Student: The target is NADPH-dependent 7-cyano-7-deazaguanine reductase from Aquifex aeolicus: MEAKEKKYGEIEIEKAQLEAWPNPNPERDYMIEITFPEFTCLCPRSGYPDFATIKIRYIPDKYIVELKSLKLWLNKFRNRYISHEAATNEIYQALYDLLKPRFLEVVGDFHPRGNVHTVVRVRSDENYG

The starting antibody Fv, numbered sequentially along its heavy chain (HC) and light chain (LC), is: VH: QVQLVQSGAEVKKPGSSVKVSCKASGGTGIALVISWVRQAPGQGLEYLGYILVIYGGARYNQKFKGRVTITADKSTSTAYMELSSLRSEDTAVYYCARDDHTPTGTTALAYWGQGTMVTVSS VL: DVVMTQSPLSLPVTLGQPASISCRSSQSLQTVFGTNQLYWFQQRPGQSPRRLIYKASNRDSGVPDRFSGSGSGTDFTLKISRVEAEDVGVYYCMQDLQSTDTFGQGTKLEIK

The predicted pose of the binder on its target:
């Protein structure tokens, strides 16, 4: 065989796709908040790891995100060279396309680098204050 | 193959109620969402609401809230729309329709039933 | 409520000639990333509606390439490059930005 066997978690992450489940309470509006505190990706300029807390808030319509799939899908970023802004916007777009929620906010709260702290916020209502 | 098959035509008197069924087959997964849309003779399309078949939770167009009841039987993948206190202006073809849902996105009203004519006359 | 307005409401066309249908919404249908929640349906005489275009410009499987959708925000267009006899029917735009979908009034396409 040409390749060494991959670890179980590596295979799971490679195959991961975001999954949606039916919203059990479509008749009323309510907020779901998800925090993913151990997000990592690679700086496109230096190659050093970037670390972030990803915070997701949404009001579901027909669908809610399945949490195991979200965890695995976010872990796909760990070996990607991607900027703070691009990562946060890609997460937003993928969740919006999957769920088409009534409201979505995605926040990438990146660890400071060189005395600079970046927080990227994307909202469906574009009310940034 | 995705198919939506509706119950047959109905003739009703004003003040009564009607219940139309829509049986889904092919591609009936956990995320089955059935919407109801009506069309009065010679008129356009009007959205009534949707139901998530697995849970039976429904959401209605505010215009029809209180008169329309949408229900489902998940064991048969069948949705029902019941309209009460019928008036002559409720005469219409009633369609069910289904979203197309994939891991890459959801698109609205991809598949339609054949329609059910409901005639309200005195 | 998002109001959808179509023009023209009646569209007589000569076979083989192009046709164009306009749809306007009372508020923007564009999401943050430029995706537009606008759909086009065709209803042939005596038939159920059939979806032609999803999210403004994407043709459904089995829809001839003579149909195309374009536009963004509040202004959208459905074009048929060369009208065929089978294209006779009523065309509807629909918004899917909010949970209550709303349709335009319809445009009846007829062969002259």

All structures and binding effects here are inferred by computation, not observed.

Is the HC V33W + HC L52Q + LC F33Q mutant a stronger or weaker binder than the starting design?

Tutor: Weaker, by prediction. HC Trp33 adds contacts with target Pro22 and Pro26, but HC Gln52 gives up target Pro26 and Lys62. LC Gln33 hydrogen-bonds to the target Gln93 backbone while losing the phenylalanine's packing on Asn89, Tyr92 and Val122. The lost nonpolar contact may outweigh the gains.

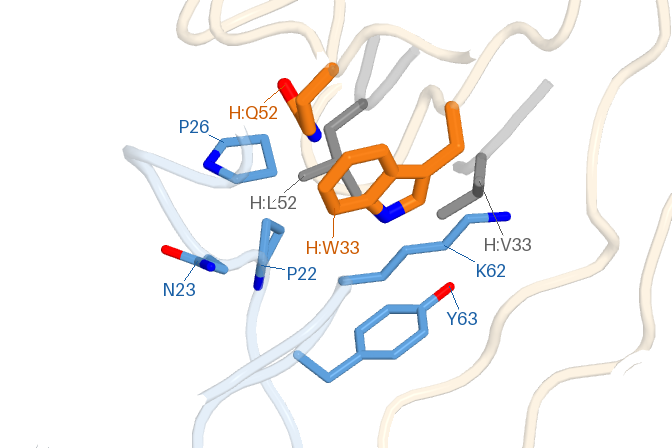
HC V33W + HC L52Q near target Pro22, Pro26, Lys62 and Tyr63, with old side chains gray, new ones orange and target residues blue. Only one of the repeated predictions is pictured each time, with dashes for its possible hydrogen bonds; the text counts only contacts that most of the models share.

Student: Is this binder improved by HC D99M + HC T106Q?

Tutor: It appears not; predicted binding worsens sharply. In CDR-H3, Asp99 forms a salt bridge with target Lys62, and Thr106 lies against target Tyr63. Methionine cannot keep that charge pair, but the mutant has no reliable pose to show which change matters.

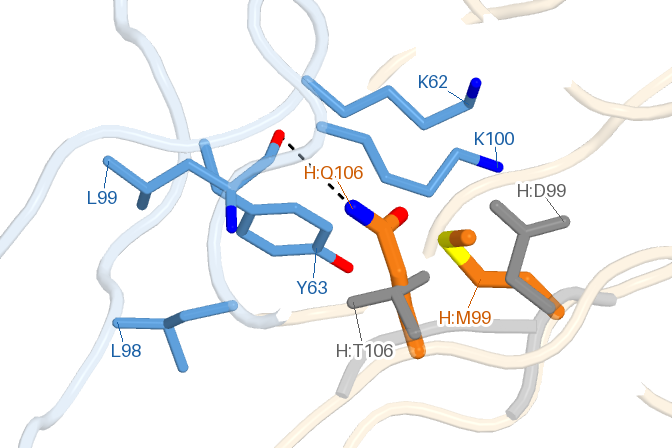
HC D99M + HC T106Q with target Lys62, Tyr63 and Leu98.

Student: Does the HC I54F mutant hold on to the target more tightly?

Tutor: Seemingly yes, slightly, in the model, and it becomes the running best. The contacts don't explain why: this CDR-H2 isoleucine touches target Pro22, whereas phenylalanine finds no lasting partner.

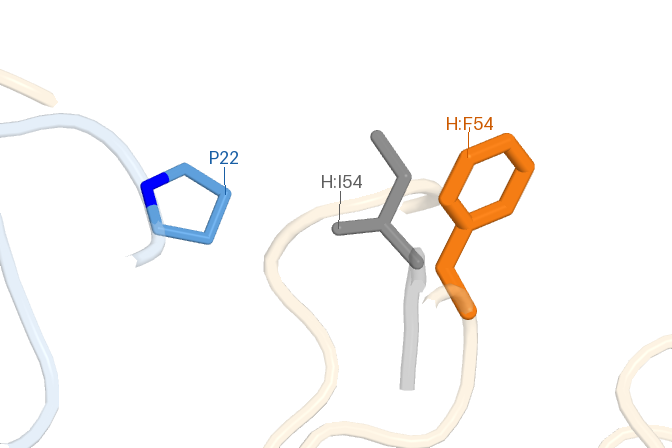
HC I54F with target Pro22.

Student: If HC P103G + HC T106H + LC Q98R went in, would the complex be more or less stable?

Tutor: Far less stable, as computed, with no dependable pose. HC Pro103 and LC Gln98 only graze the target, while HC Thr106 rests on target Tyr63. Glycine may loosen CDR-H3, and arginine may repel nearby target Lys100.

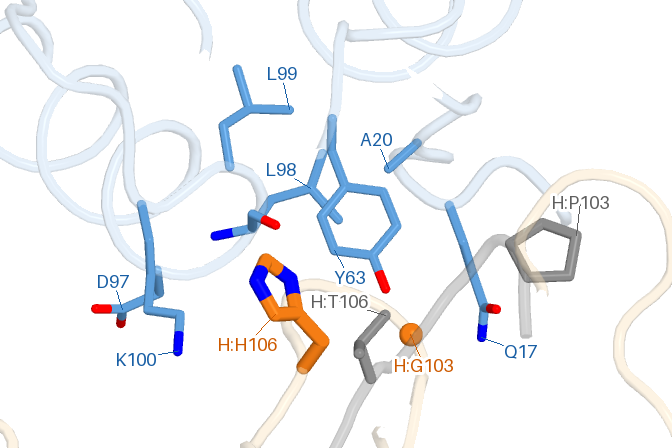
HC P103G + HC T106H with target Gln17, Tyr63 and Leu98.

Student: Is HC H101R + HC T106S stronger or weaker than the running best?

Tutor: Weaker, the model says. Both CDR-H3 positions touch target Tyr63 before and after, so the contacts offer no clear cause.

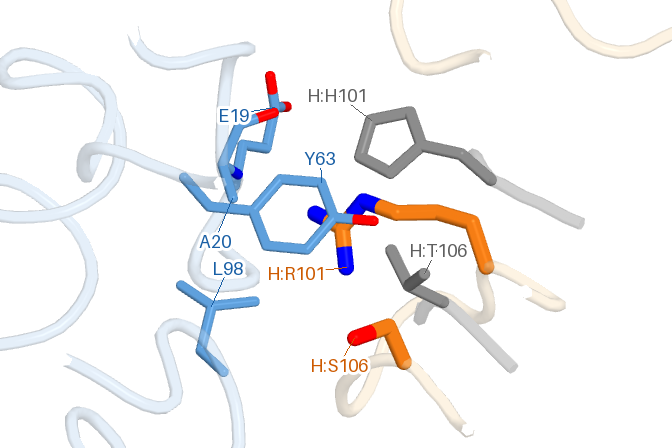
HC H101R + HC T106S with target Glu19, Tyr63 and Leu98.

Student: Is the binder improved by HC T106F + LC F33H?

Tutor: It appears not; modelled binding worsens. HC Phe106 extends beyond target Tyr63 to Leu98, Leu99 and Lys100, and LC His33 adds hydrogen bonds to target Asn89. The added contacts leave the decline unexplained.

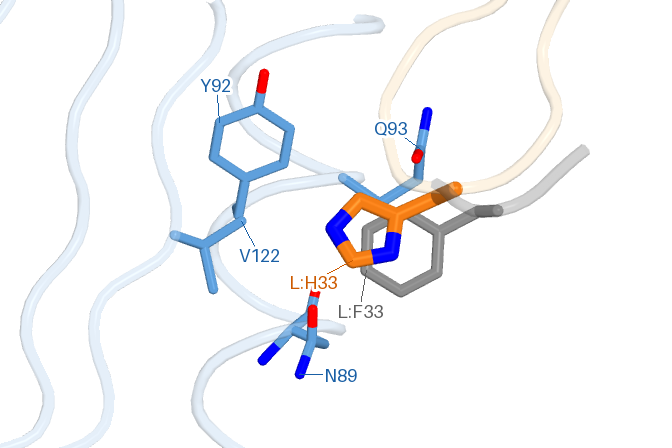
LC F33H with target Asn89, Tyr92 and Gln93, the old binder overlaid on the new pose.

Student: Does HC R59D + HC P103R + LC Q98Y give a tighter hold?

Tutor: Seemingly not; the predicted grip loosens greatly, and the pose is uncertain. HC Arg59 pairs with target Asp29, which an aspartate might repel. The other two positions only skim the target beforehand, but could share the blame.

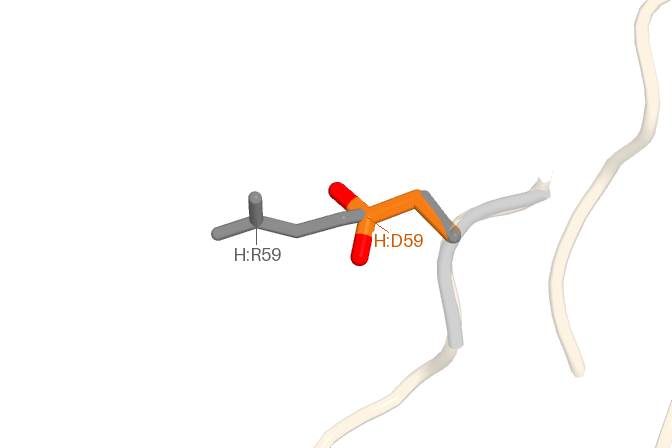
HC R59D, the old binder overlaid on the new pose, with no target residue near enough to draw.

Student: Would HC Y55I make the complex more or less stable?

Tutor: About equally stable, by prediction, so tyrosine stays. Isoleucine covers target Pro22 and Pro24 as tyrosine does, suggesting that these prolines don't need an aromatic partner.

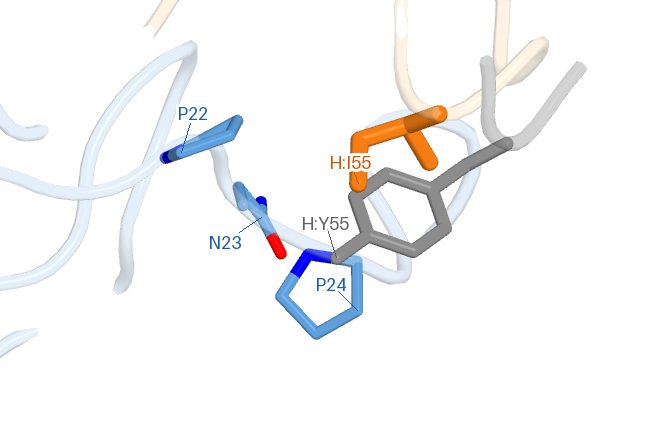
HC Y55I with target Pro22, Asn23 and Pro24.

Student: Is HC D99Y + LC F33K + LC D96E a stronger or weaker binder?

Tutor: Much weaker, as modelled, with no trustworthy placement. It removes HC Asp99's salt bridge to target Lys62, puts a charge where LC Phe33 meets target Gln93, and lengthens the acid paired with target Lys100. Any of these could hurt.

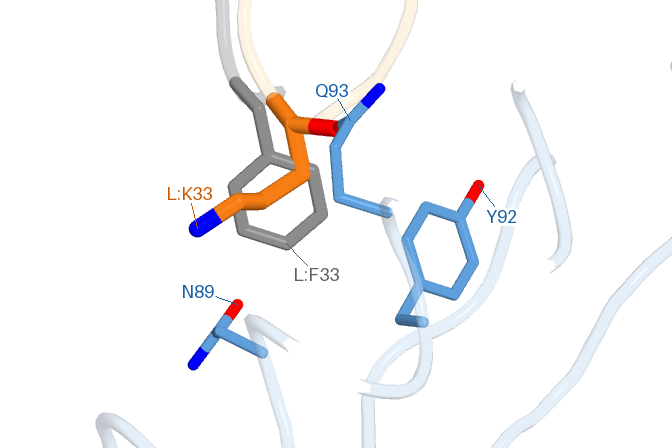
LC F33K with target Asn89, Tyr92 and Gln93, the old binder superimposed on the new pose.

Student: Is the binder improved by HC T106A alone?

Tutor: It appears not; computed binding worsens. Alanine still touches target Tyr63, though HC Leu52 slips off target Pro22. Threonine's branched, hydroxyl-bearing side chain may help seat the loop, which would fit the declines in the mutants carrying glutamine, histidine, serine or phenylalanine here.

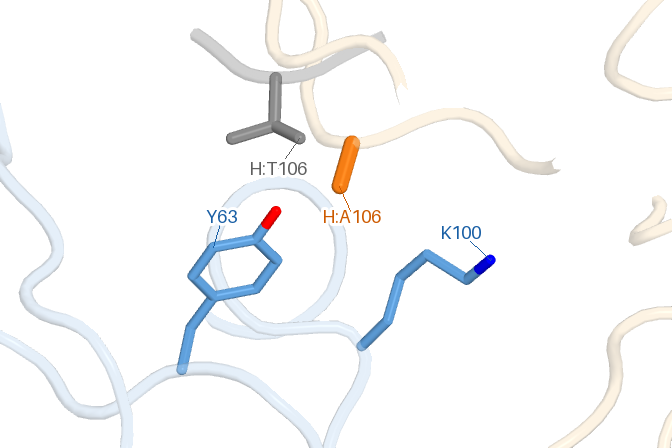
HC T106A with target Tyr63 and Lys100.

Student: Does the HC A31L mutant hold on more tightly?

Tutor: Seemingly yes, by prediction, and it becomes the running best. In CDR-H1, alanine just brushes target Pro22, whereas leucine reaches target Ala20, Trp21 and Tyr63. The longer side chain probably buries nonpolar surface that alanine leaves open.

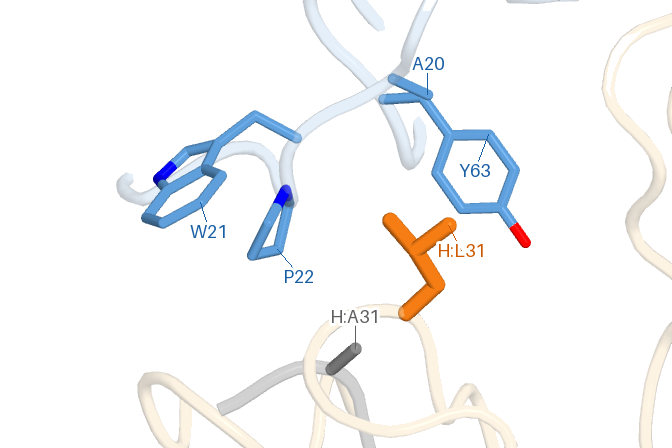
HC A31L with target Ala20, Trp21, Pro22 and Tyr63.

Student: With HC D99Q + HC P103V + LC L97W, would the complex be more or less stable?

Tutor: Less stable, in the model. HC Gln99 trades the salt bridge with target Lys62 for a hydrogen bond to Tyr63, HC Val103 eases off target Gln17, and LC Trp97 hardly engages. Losing the charge pair is a plausible cause, though not an isolated one.

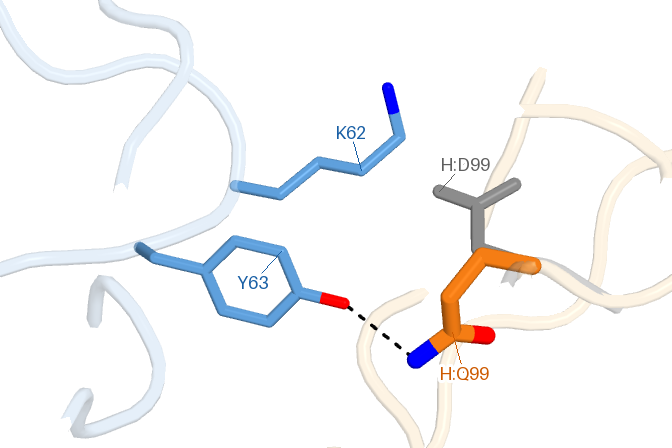
HC D99Q with target Lys62 and Tyr63.

Student: Is the LC V32I mutant stronger or weaker than the running best?

Tutor: Neither; it is predicted to be about on par, and is not kept. This CDR-L1 position stays on target Tyr92 and swaps Ser124 for Val122, apparently an even exchange.

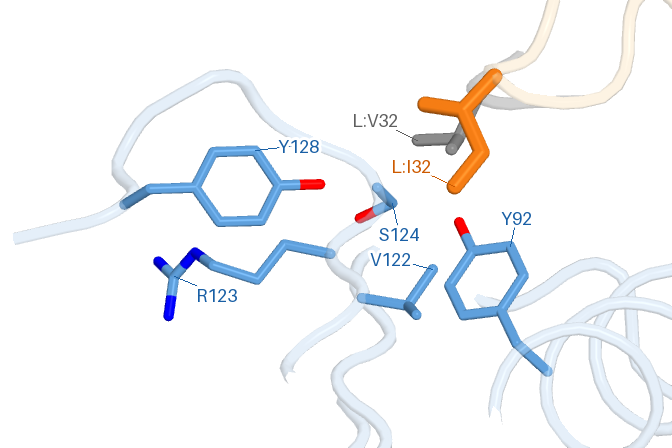
LC V32I with target Tyr92, Val122 and Ser124.

Student: Is the binder improved by HC A58W + HC T104N + LC F33V?

Tutor: It appears not; expected binding worsens. Both HC positions remain peripheral. LC Val33 keeps target Tyr92 and Gln93 but loses Asn89 and Val122, perhaps because it lacks the ring's reach. HC Arg59 also loses its salt bridge to target Asp29.

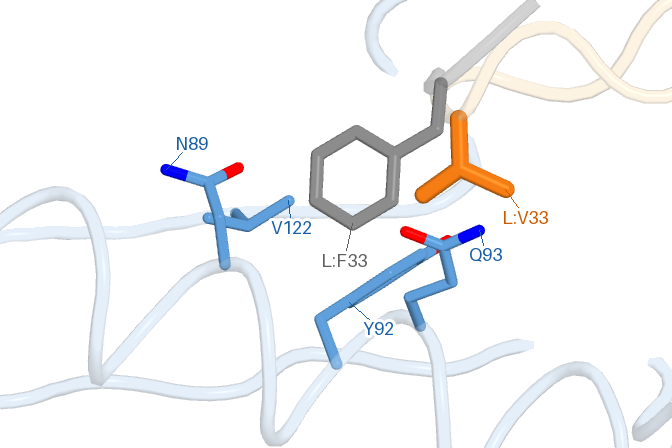
LC F33V with target Asn89, Tyr92, Gln93 and Val122.

Student: Does HC L31V + HC L52R + HC Y55F tighten the hold?

Tutor: Seemingly not; the computed grip is far looser, with no settled pose. Valine shortens the side chain lying on target Ala20, Trp21 and Tyr63, and phenylalanine lacks the hydroxyl for HC Tyr55's hydrogen bond to target Trp21. Arginine puts a positive charge where leucine meets target Lys62, so repulsion may contribute.

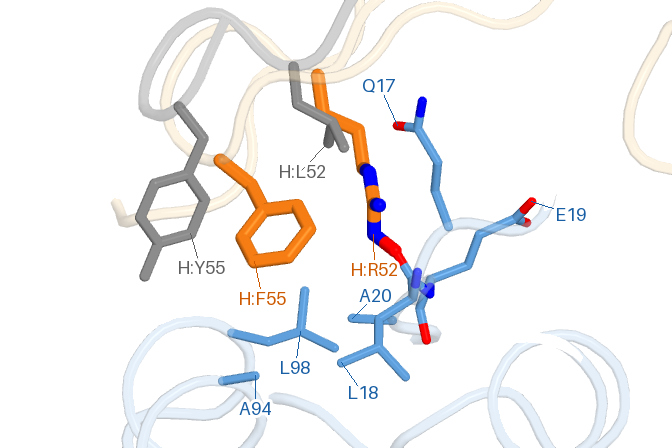
HC L52R + HC Y55F with target Gln17, Leu18, Glu19 and Leu98, the old binder overlaid on the new pose.

Student: If HC R59Y + HC G105S went in, would the complex be more or less stable?

Tutor: More stable, by prediction, and both join the running best. HC Tyr59 gives up the salt bridge to target Asp29 and lies against Pro26 and Arg102, removing a positive charge from beside that target arginine. HC Ser105 meets target Asp97, which glycine only grazes. Either the relieved repulsion or the new packing could be responsible.

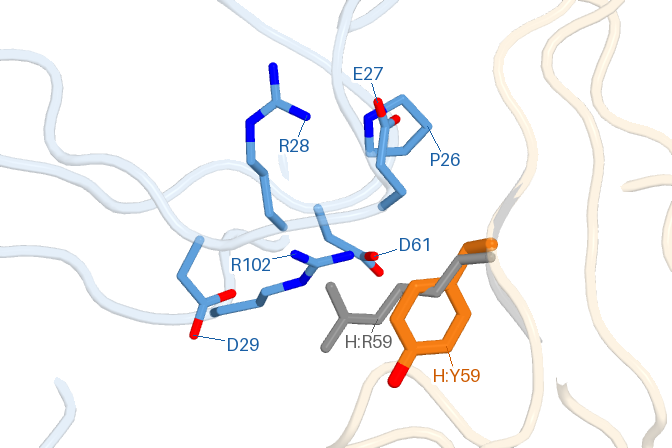
HC R59Y with target Pro26, Asp29 and Arg102.

Student: Is the LC T31W mutant a stronger or weaker binder?

Tutor: Neither, about on par as modelled, so threonine stays. Tryptophan spreads from target Tyr96 to Tyr92, Pro101 through Leu104, and Ser124. However, LC Phe33 loses target Asn89 and Tyr92, so one ring may be gaining at its neighbor's expense.

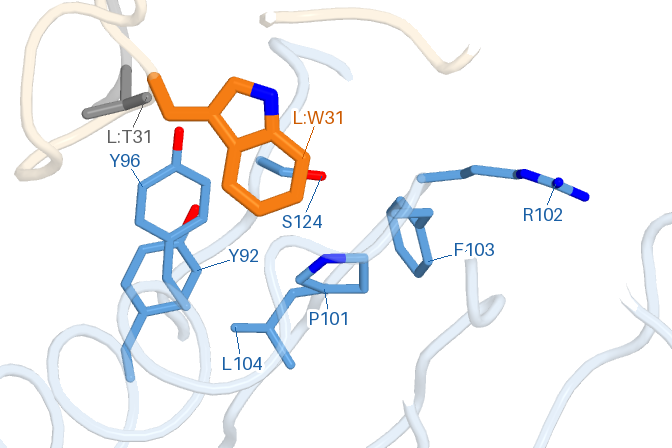
LC T31W with target Tyr92, Tyr96, Phe103 and Ser124.

Student: Is the binder improved by HC L31W?

Tutor: It appears not; predicted binding worsens. Tryptophan gains hydrogen bonds to target Ala20 and Tyr63 but loses leucine's contact with Trp21. Since leucine also beats alanine, this patch seems to suit a medium-sized nonpolar side chain.

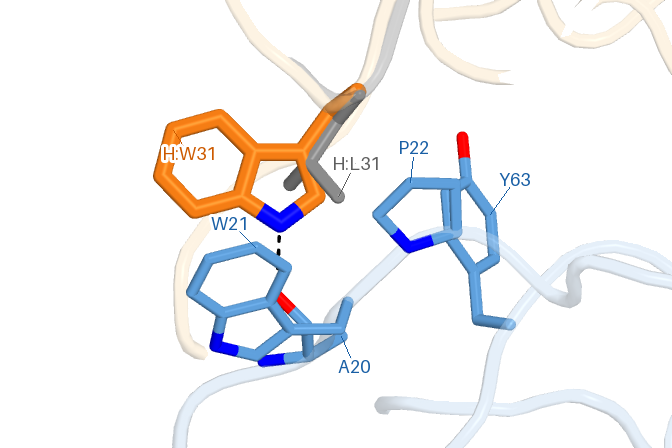
HC L31W with target Ala20, Trp21 and Tyr63.

Student: Does HC Y55I + LC V32I + LC Q37L hold on more tightly?

Tutor: Seemingly yes, as computed, and all three are kept. HC Ile55 retains target Pro22 and Pro24 while losing Trp21 and Asn23, and LC Ile32 retains target Tyr92 and Ser124. LC Leu37 settles against target Lys100, which glutamine scarcely reaches, perhaps using the lysine's nonpolar stem. The first two mutations change little alone in earlier backgrounds, which points toward LC Q37L, but a joint effect remains possible.

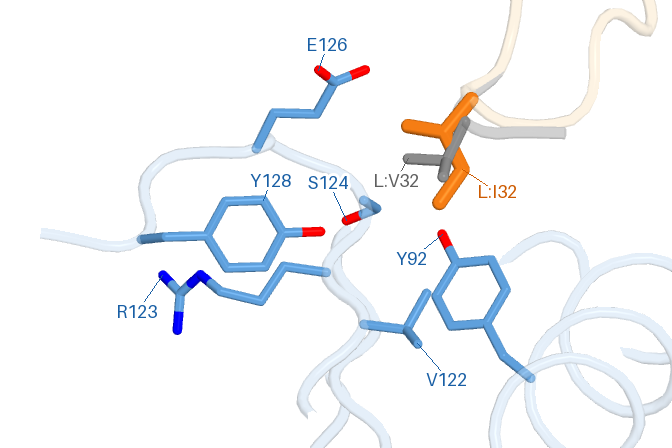
LC V32I with target Tyr92, Val122 and Ser124.

Student: Which design is best overall?

Tutor: That last one, predicted to bind far better than the start. It carries HC A31L + HC I54F + HC Y55I + HC R59Y + HC G105S + LC V32I + LC Q37L: VH: QVQLVQSGAEVKKPGSSVKVSCKASGGTGILLVISWVRQAPGQGLEYLGYILVFIGGAYYNQKFKGRVTITADKSTSTAYMELSSLRSEDTAVYYCARDDHTPTSTTALAYWGQGTMVTVSS VL: DVVMTQSPLSLPVTLGQPASISCRSSQSLQTIFGTNLLYWFQQRPGQSPRRLIYKASNRDSGVPDRFSGSGSGTDFTLKISRVEAEDVGVYYCMQDLQSTDTFGQGTKLEIK

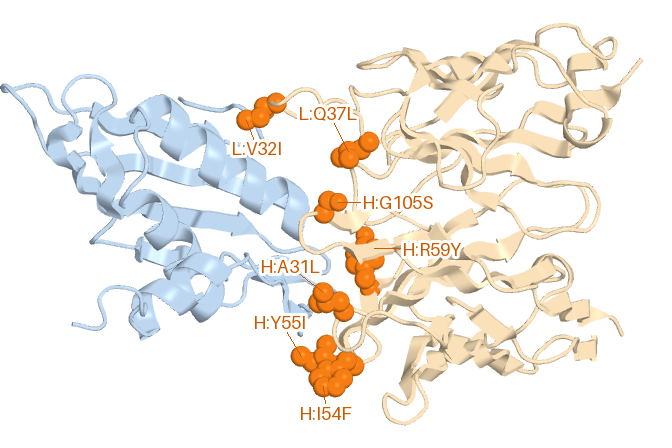
The whole final complex, with the target pale blue, the binder pale orange and side chains that differ from the start as orange spheres.

Student: What does this target want from a binder?

Tutor: The predictions favor well-fitted nonpolar side chains over target Ala20 to Pro26 and Tyr63. Leucine at HC 31 is the clearest case, with HC Ile30, Val33, Leu52 and Ile55 covering the same region. HC Tyr50 and Tyr59 lie on target Pro26, the latter favored together with HC Ser105. HC His101 and Thr106 rest on target Tyr63, and the threonine is worth keeping.

On the other chain, they favor LC Phe33 against the target helix at Asn89, Tyr92 and Gln93, valine or isoleucine at LC 32, and probably leucine at LC 37. Two acids meet the target's lysines: HC Asp99 with Lys62, and LC Asp96 with Lys100.

They argue against removing the HC Asp99 charge, making HC 52 polar or charged, or replacing LC Phe33, though that evidence comes from combined mutations. Avoid bulk for its own sake too: tryptophan brings no predicted gain at LC 31 and a loss at HC 31.